Antibody substitutions against elongation factor 1-beta

A phenylalanine sits in a loop of our target, offering its aromatic ring to both chains of an antibody Fv. The target is elongation factor 1-beta from a Thermoplasmatota archaeon. Every structure and outcome we discuss is a model's prediction, and none comes from an experiment.

Here is the target sequence: MSEVMMVYKVMPDGTESDLDHIKREIKKTVEKHGTFKGSSEEKVAFGLKAIVAKLVVPDEGGIVDKIEEELKGIEEVQSVSAEDVTLID

And here is the starting antibody: VH: QVQLVQSGAEVKKPGSSVKVSCKASGGTSGINIISWVRQAPGQGLEWMGGIDVKSGTANYAQKFQGRVTITADESTSTAYMELSSLRSEDTAVYYCARITLMEEIVPGASGLHMYIWGQGTTVTVSS VL: QSALTQPASVSASPGQSITISCTGTSSDIGRYDFVSWYQQHPGKAPKLLIFDVSKRLSGVSHRFSGSKSGNTASLTISGLQAEDEADYYCSSETDDNVEVFGTGTKVTVL

Structure prediction before any mutation:
């Protein structure tokens, strides 16, 4: 069974958003589909920080979009984008 | 689509204060950060400061620290920039700009930049 | 906080290529990929062209490209056209969450 390594960039909706809460919700969401590999904060412009999350999931059709939509549903999340999607044999 | 409408031109005396408004029209859900940038005649762009309208948290360029106050009223989607102790060198066009998430403009894009600008407010300081 | 350094002016004939430099420090351009480029025609607000160093906004001509190396970002305009005559500004963010503009470059099409 093939697996996909994914890196998502998660943007909060403000400079004072609760990043620790968002990280916990990301982990919960990812763990419904596969393995959470970790998250970190990355500075972006204008006083905002993004969360970069790494995960490995089974390579199933639509999985990237499904996880993206679930992550977008987290409170205080403005946007989610996949930065890397790599097939792992 | 979001538009930014600024208050009208002002003529001020040295030593006075000016308060410029910047009202967003259209949707403003999500990230709502307003930056203030000025441009003296024949000169370049100069960032003054910005504010997260949702939280009210502002930050300022060091040059303007102590003379500029940036505030916002989330209920009216309006940001304000007040510059005190005006001098002739404060004569400039004052712009507001809304920070825009590029994903909203280009699908699949990321990043935050000053995409939406107000029309500018001319402030003239003369003795 | 110091403005990012740009040449005051650059000129070339139609169809030629020009490159505008934007030099900062290891605390802004050298650390982060937050470089933007703006075009400003007389009497108008600035218009965003390039963001995140090299990403072109949709609707901006492919003649505009951005790059950086070390503490210097560059905007290249290929196939120079009359409407490209304008002022160009770079911007970046510092460690202190302060936005910094470049000094500006007047591009003249000969």
């Amino acid at each position: 069974m093939s697996e996909v390594m994914m890196v998502y960039k998660v943007m909060p909706d403000g400079t004072e958003s609760d990043l620790d809460h968002i990280k916990r919700e990301i982990k919960k969401t990812v763990e419904k589909h596969g393995t959470f590999k970790g998250s970190s904060e990355e500075k972006v412009a204008f006083g905002l920080k993004a969360i970069v999350a790494k995960l490995v999931v089974p390579d199933e059709g639509g999985i990237v979009d499904k996880i993206e939509e679930e992550l977008k549903g987290i409170e205080e999340v403005q946007s989610v984008s996949a930065e890397d999607v790599t097939l792992i044999d | 689509q979001v538009q930014l409408v600024q208050s009208g031109a002002e003529v001020k005396k040295p030593g006075s204060s000016v308060k410029v408004s910047c009202k967003a029209s259209g949707g403003t859900s999500g990230i709502n950060i307003i930056s203030w940038v000025r441009q003296a005649p024949g000169q370049g762009l100069e960032w003054m400061g910005g504010i997260d309208v949702k939280s009210g948290t502002a930050n300022y360029a060091q040059k303007f620290q102590g003379r500029v106050t940036i505030t916002a009223d989330e209920s009216t989607s309006t940001a304000y920039m007040e510059l005190s102790s005006l001098r002739s060198e404060d004569t400039a066009v004052y712009y507001c700009a809304r920070i825009t998430l590029m994903e909203e403009i280009v699908p699949g894009a990321s990043g935050l930049h000053m995409y939406i600008w107000g029309q500018g407010t001319t402030v003239t300081v003369s003795s | 906080q110091s403005a990012l350094t740009q040449p005051a002016s650059v000129s070339a004939s139609p169809g030629q290529s020009i490159t505008i430099s934007c030099t900062g420090t290891s605390s802004d351009i050298g650390r982060y990929d937050f470089v933007s480029w703006y075009q400003q025609h007389p009497g108008k607000a600035p218009k965003l062209l390039i963001f995140d160093v090299s990403k072109r906004l949709s609707g901006v001509s492919h003649r505009f490209s951005g790059s950086k190396s070390g503490n210097t970002a560059s905007l290249t305009i290929s196939g120079l056209q009359a409407e490209d005559e304008a002022d160009y500004y770079c911007s970046s963010e510092t460690d202190d969450n302060v936005e910094v503009f470049g000094t500006g470059t007047k591009v003249t099409v000969l």

Antibody residues carry H: or L: for the heavy or light chain, each numbered sequentially, and target residues carry no prefix. Our phenylalanine, Phe46, lies in a largely nonpolar stretch from Val44 to Leu48, met by H:Ile99 and H:Leu112. The light chain gathers around neighbouring Lys43, while the heavy chain also reaches the polar loop from Asp13 to Glu16 and the strand bearing Gln78 and Ser79. We compare each mutant with the baseline, the best design so far.

1. With L:Phe34→Val, in CDR-L1, predicted affinity is essentially unchanged. The ring lies against Lys43, Val44 and Ala45, whereas valine only grazes Val44. Meanwhile H:Ile33 picks up Phe46, so the ring may be dispensable, or its loss may be offset. We keep the baseline.

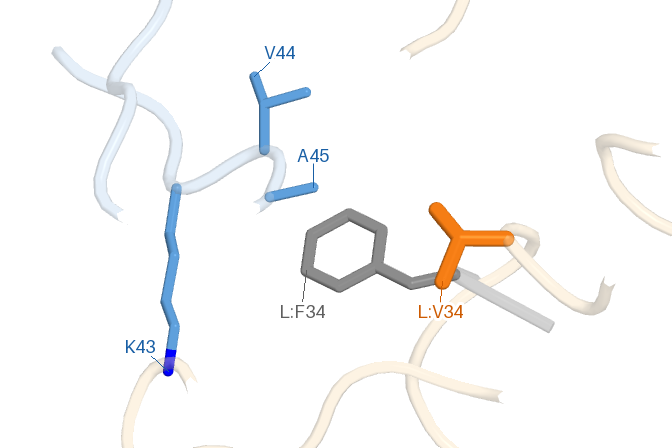
L:Phe34→Val beside Lys43, Val44 and Ala45, with the old side chain gray, the new one orange and target residues blue. In every panel, a dashed line is a polar contact in that particular model; the discussion ignores those that don't recur across predictions.

2. H:Met114→Phe, in CDR-H3, gives a poorer predicted binder. Methionine brushes Phe46, but its replacement finds no lasting contact with the target. Perhaps a flexible chain fits here more easily than a rigid ring. Methionine stays.

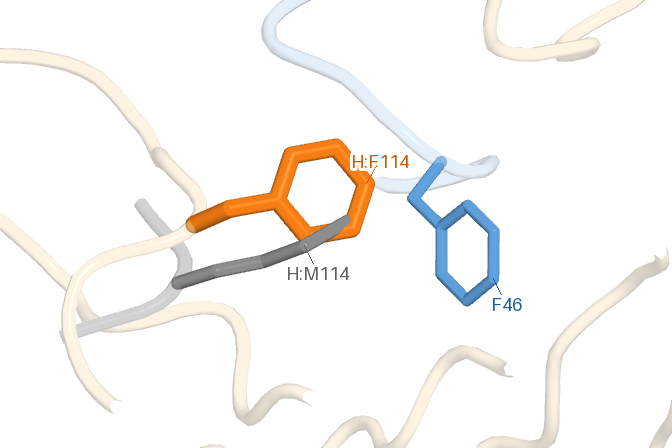
H:Met114→Phe shown with the target's Phe46.

3. H:Ser55→Arg, in CDR-H2, comes out behind in the prediction. Serine rests against Glu16, so a positive charge might seem welcome, yet the model cannot place this mutant reliably. Crowding is a possible cause, though we have no new contacts to judge by. We keep serine.

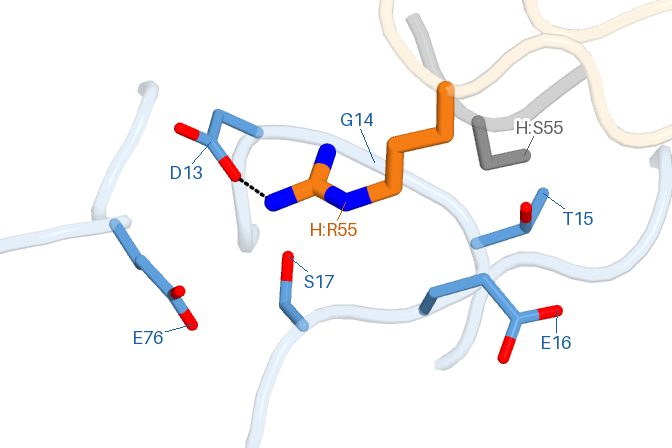
H:Ser55→Arg with the target segment from Asp13 to Ser17, and Glu76.

4. For H:Leu101→Tyr/L:Tyr32→Ser, predicted affinity decreases. In the baseline, the CDR-H3 leucine leans on Gln78 and the CDR-L1 tyrosine on Lys43. The mutant adds bulk at one site and removes it at the other, and its placement is too uncertain to tell which matters. Neither substitution is kept.

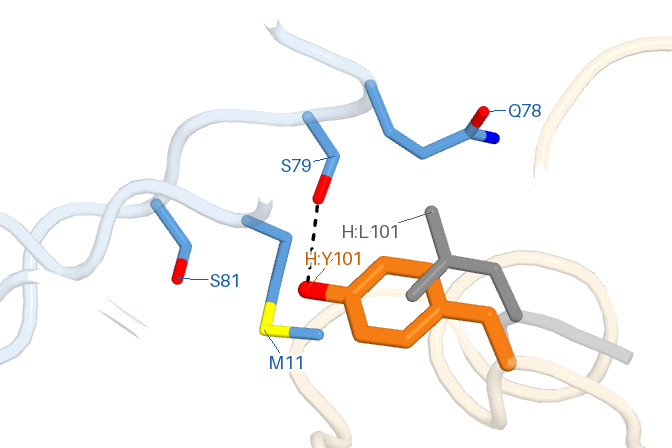
H:Leu101→Tyr near Met11, Gln78, Ser79 and Ser81.

5. H:Ile99→Val, in CDR-H3, gives a better predicted binder. Valine is one carbon smaller and still meets Phe46. Around it, H:Ile33 gains contact with Phe46, H:Thr57 hydrogen-bonds to Glu16, and H:Leu112 reaches Ala45 as L:Phe34 lets go of it. The trim may allow the heavy chain to settle more comfortably. This becomes the baseline.

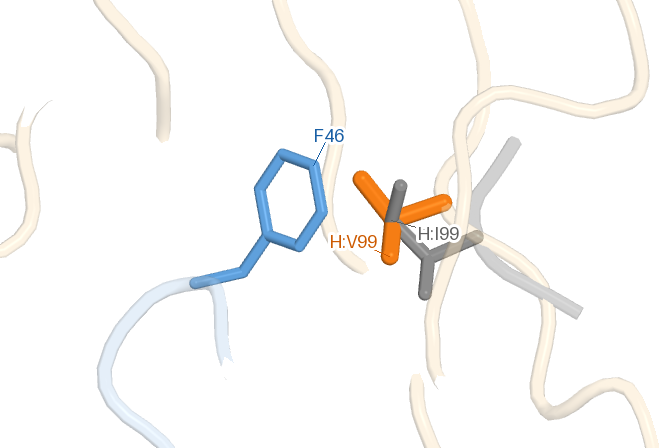
H:Ile99→Val next to Phe46.

6. H:Thr57→Arg, in CDR-H2, comes out about level in the prediction. Threonine's hydrogen bond to Glu16 becomes a salt bridge, while H:Ile33 loses its packing against Phe46. Exchanging one polar link for another seems to bring little net benefit, and the baseline stands.

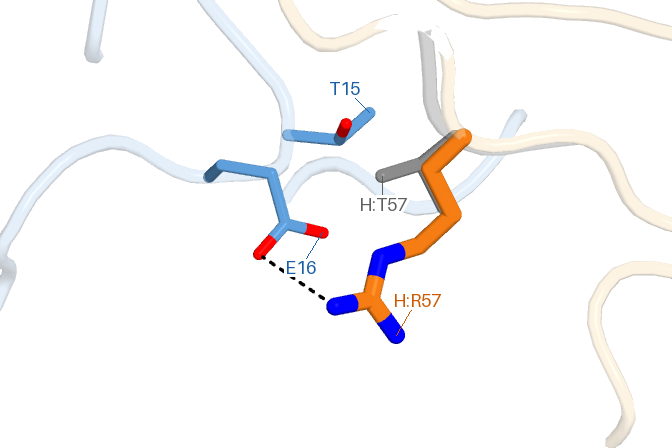
H:Thr57→Arg beside Thr15 and Glu16.

7. With L:Glu93→Asp/L:Glu99→Gln, both in CDR-L3, predicted affinity increases. The shorter aspartate gives up packing against Lys43 but keeps the salt bridge to it, the contact with Ala45 and the hydrogen bond to the Phe46 backbone. Glutamine lies against Phe46 as glutamate does, without the charge. L:Thr94 adds a backbone hydrogen bond to Lys43, and L:Asn97 settles against Gly47. A shorter acid may draw the loop closer, and a neutral amide may suit the ring, but we cannot separate the effects. Both substitutions enter the baseline.

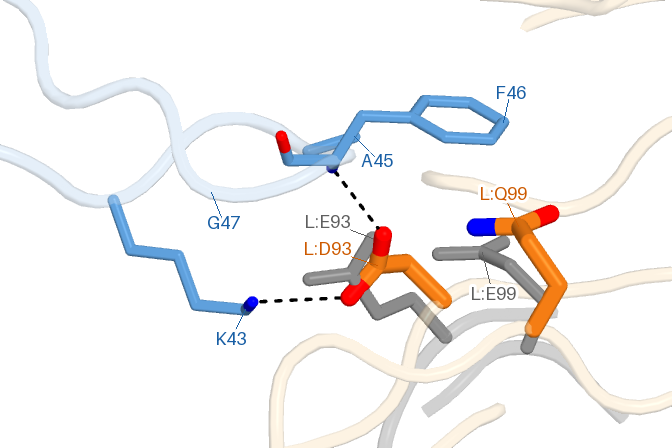
L:Glu93→Asp/L:Glu99→Gln with Lys43, Ala45, Phe46 and Gly47.

8. On this new baseline, H:Thr57→Arg again leaves predicted affinity about the same. Arginine once more trades a hydrogen bond to Glu16 for a salt bridge, this time with nothing lost elsewhere. That suggests the charge pair itself adds little, as is common when it must compete with water. We keep the baseline.

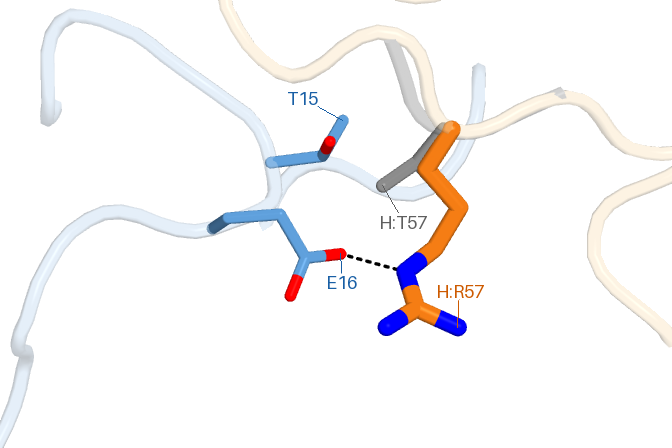
H:Thr57→Arg with the loop residues Thr15 and Glu16.

9. The mutant H:Ile33→Thr/H:Leu101→Tyr is far less likely to bind, by the model. In the baseline, the CDR-H1 isoleucine only skims Thr15, Phe46 and Leu48, and the leucine only skims Met11, Gln78 and Ser79. Such light contacts do not explain so large a drop. Both mutants with H:Tyr101 lack a dependable placement, which casts suspicion on the tyrosine, though neither isolates it. We discard the pair.

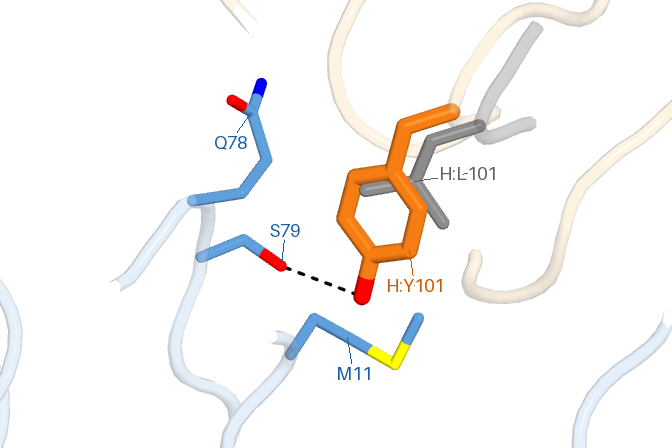
H:Leu101→Tyr alongside Met11, Gln78 and Ser79.

10. With H:Leu112→Gly/L:Asn97→Gln, predicted affinity decreases sharply. The CDR-H3 leucine spans Val44, Ala45, Phe46 and Leu48, whereas glycine hardly reaches Ala45 and Phe46. In CDR-L3, the longer glutamine loses asparagine's hydrogen bond to Lys43 and its close fit at Gly47. H:Ile33 and L:Phe34 gain some packing, and H:Asp52 loses some at Thr15. Uncovering the nonpolar patch is plausibly costly, but both substitutions may contribute, and neither is retained.

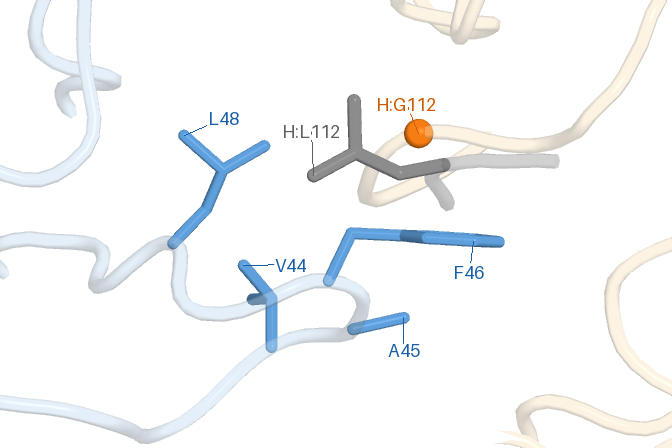
H:Leu112→Gly with Val44, Ala45, Phe46 and Leu48.

11. H:Ile31→Leu/H:Leu112→Phe/L:Asn97→Asp is a poorer predicted binder. In CDR-H1, leucine keeps Asp13, Leu48 and the backbone hydrogen bond to Gln78, but no longer nestles against that glutamine. H:Phe112 holds Val44 and Leu48 and reaches Met11, giving up Ala45 and Phe46. L:Asp97 forms a salt bridge with Lys43. The lost packing may outweigh these gains, and the baseline is unchanged.

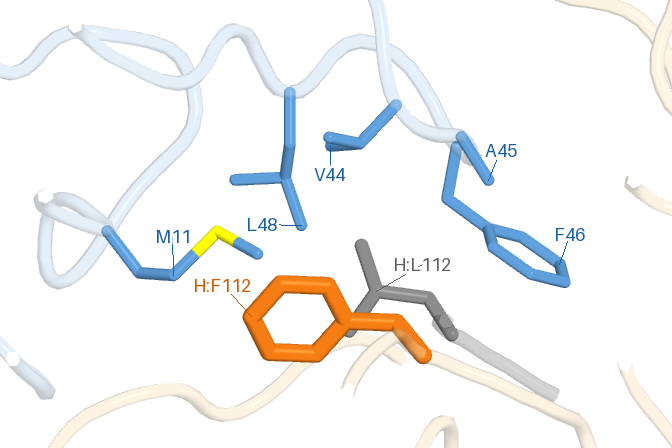
H:Leu112→Phe among Met11, Val44, Ala45, Phe46 and Leu48.

12. In the prediction, H:Gly30→His/H:Ile33→Leu/L:Phe34→Leu comes out behind. Locally, little looks amiss: the CDR-H1 histidine gains packing and a backbone hydrogen bond at Gln78, H:Leu33 touches the target lightly, and L:Leu34 covers Lys43, Val44 and Ala45. The cost may lie elsewhere, since H:Glu104 loses its hydrogen bond to Gln78, H:Thr57 its packing with Glu16, and H:Leu112 its contact with Ala45. We set this mutant aside.

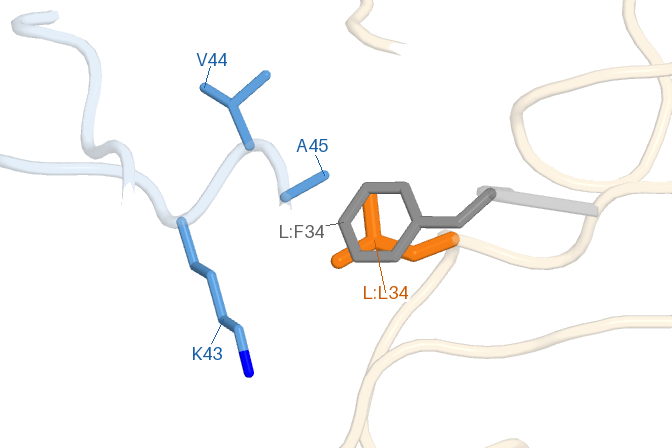
L:Phe34→Leu beside Lys43, Val44 and Ala45.

13. H:Ile31→Gly/H:Glu103→Asp/L:Asn97→Trp makes a much poorer predicted binder. It removes the side chain lying against Asp13, Leu48 and Gln78, shortens the CDR-H3 acid that hydrogen-bonds to Ser79, and puts a large ring where asparagine meets Lys43 and Gly47. Any of these could hurt, and the model offers no trustworthy arrangement to inspect. None goes forward.

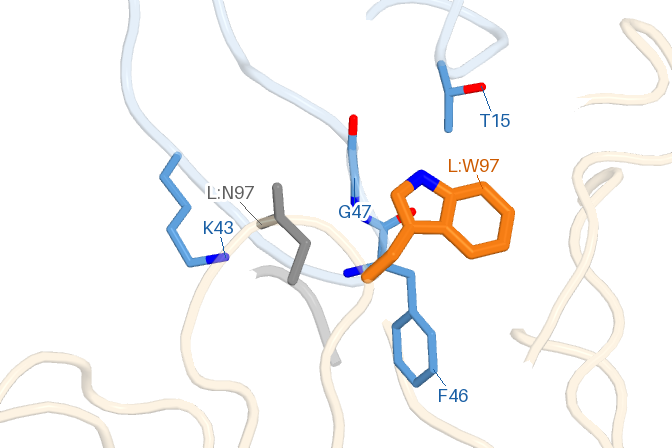
L:Asn97→Trp, laid onto the baseline's pose, with Thr15, Lys43, Phe46 and Gly47.

14. With H:Val106→Glu/L:Asn97→Gly, the antibody is less likely to bind, by the model. The CDR-H3 position has no stable target contact before or after. Glycine, however, gives up the hydrogen bond to Lys43 and the snug contact with Gly47, while H:Glu103 loses its bond to Ser79 and H:Leu112 slips off Ala45. The missing asparagine is the more visible explanation, although the added charge could act indirectly. The baseline stands.

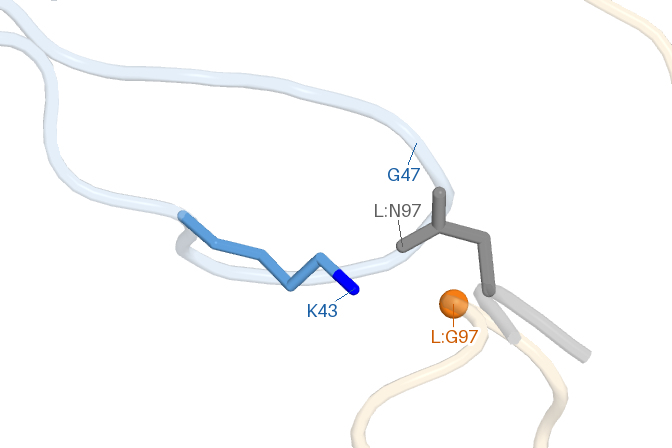
L:Asn97→Gly near Lys43 and Gly47.

15. H:Thr57→Arg/H:His113→Tyr/L:Phe34→Ile comes out ahead in the prediction. Arginine makes its familiar salt bridge with Glu16, the CDR-H3 tyrosine grazes Phe46 much as histidine does, and isoleucine keeps Lys43 while releasing Val44. These contacts do not readily explain the gain. Since arginine alone is neutral, the other substitutions or the combination presumably matter. We keep all three.

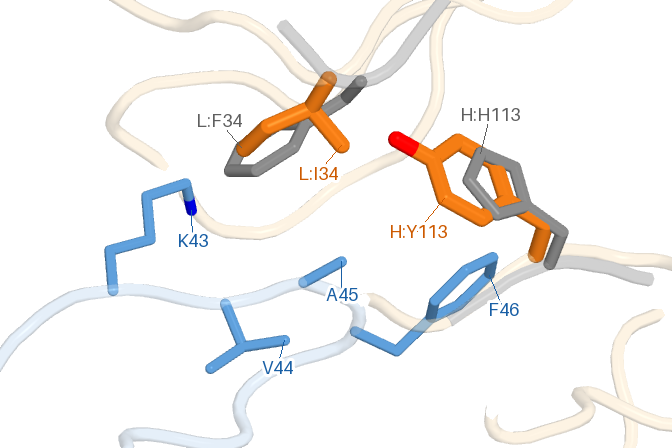
L:Phe34→Ile/H:His113→Tyr with Lys43, Val44, Ala45 and Phe46.

That mutant is our best design overall: VH: QVQLVQSGAEVKKPGSSVKVSCKASGGTSGINIISWVRQAPGQGLEWMGGIDVKSGRANYAQKFQGRVTITADESTSTAYMELSSLRSEDTAVYYCARVTLMEEIVPGASGLYMYIWGQGTTVTVSS VL: QSALTQPASVSASPGQSITISCTGTSSDIGRYDIVSWYQQHPGKAPKLLIFDVSKRLSGVSHRFSGSKSGNTASLTISGLQAEDEADYYCSSDTDDNVQVFGTGTKVTVL

It differs from the start by H:Thr57→Arg/H:Ile99→Val/H:His113→Tyr/L:Phe34→Ile/L:Glu93→Asp/L:Glu99→Gln. It is a far better predicted binder, although the model has only moderate confidence in its interface.

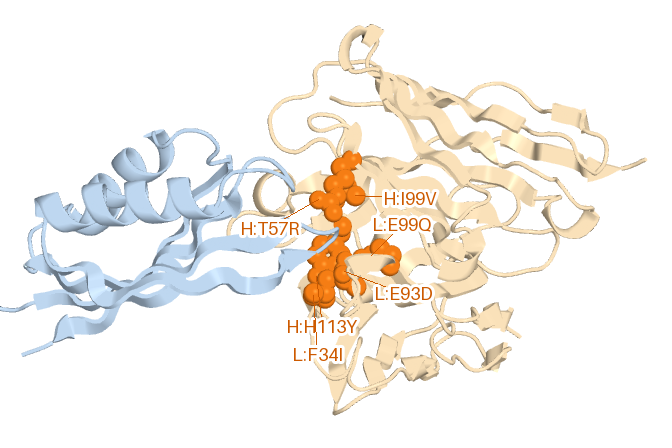
The whole final complex, with the target pale blue, the antibody pale orange and side chains that differ from the start as orange spheres.

So what does this target want? Around Phe46, the predictions favor uncharged side chains of moderate size: H:Val99, H:Leu112, H:Met114 and L:Gln99, with H:Ile33 alongside. Valine is the one improvement shown in isolation. At Lys43 and the adjoining loop, they favor a short acid, L:Asp93, and a short amide, L:Asn97, while L:Phe34 can give way to a smaller branched residue. Across the site, the favored designs keep nonpolar H:Ile31 against Leu48 and Gln78, H:Asp52 bonded to Thr15, H:Lys54 paired with Asp13, and H:Glu103 bonded to Ser79. Either H:Thr57 or H:Arg57 serves Glu16.

The predictions argue against H:Ser55→Arg and H:Met114→Phe. With less certainty, because these changes come only in combinations, they also discourage H:Leu101→Tyr, removing or enlarging the H:Leu112 side chain, and replacing H:Ile31, H:Ile33 or L:Asn97. Overall, they favor a close fit around Phe46 and Lys43 over simply adding bulk or another salt bridge.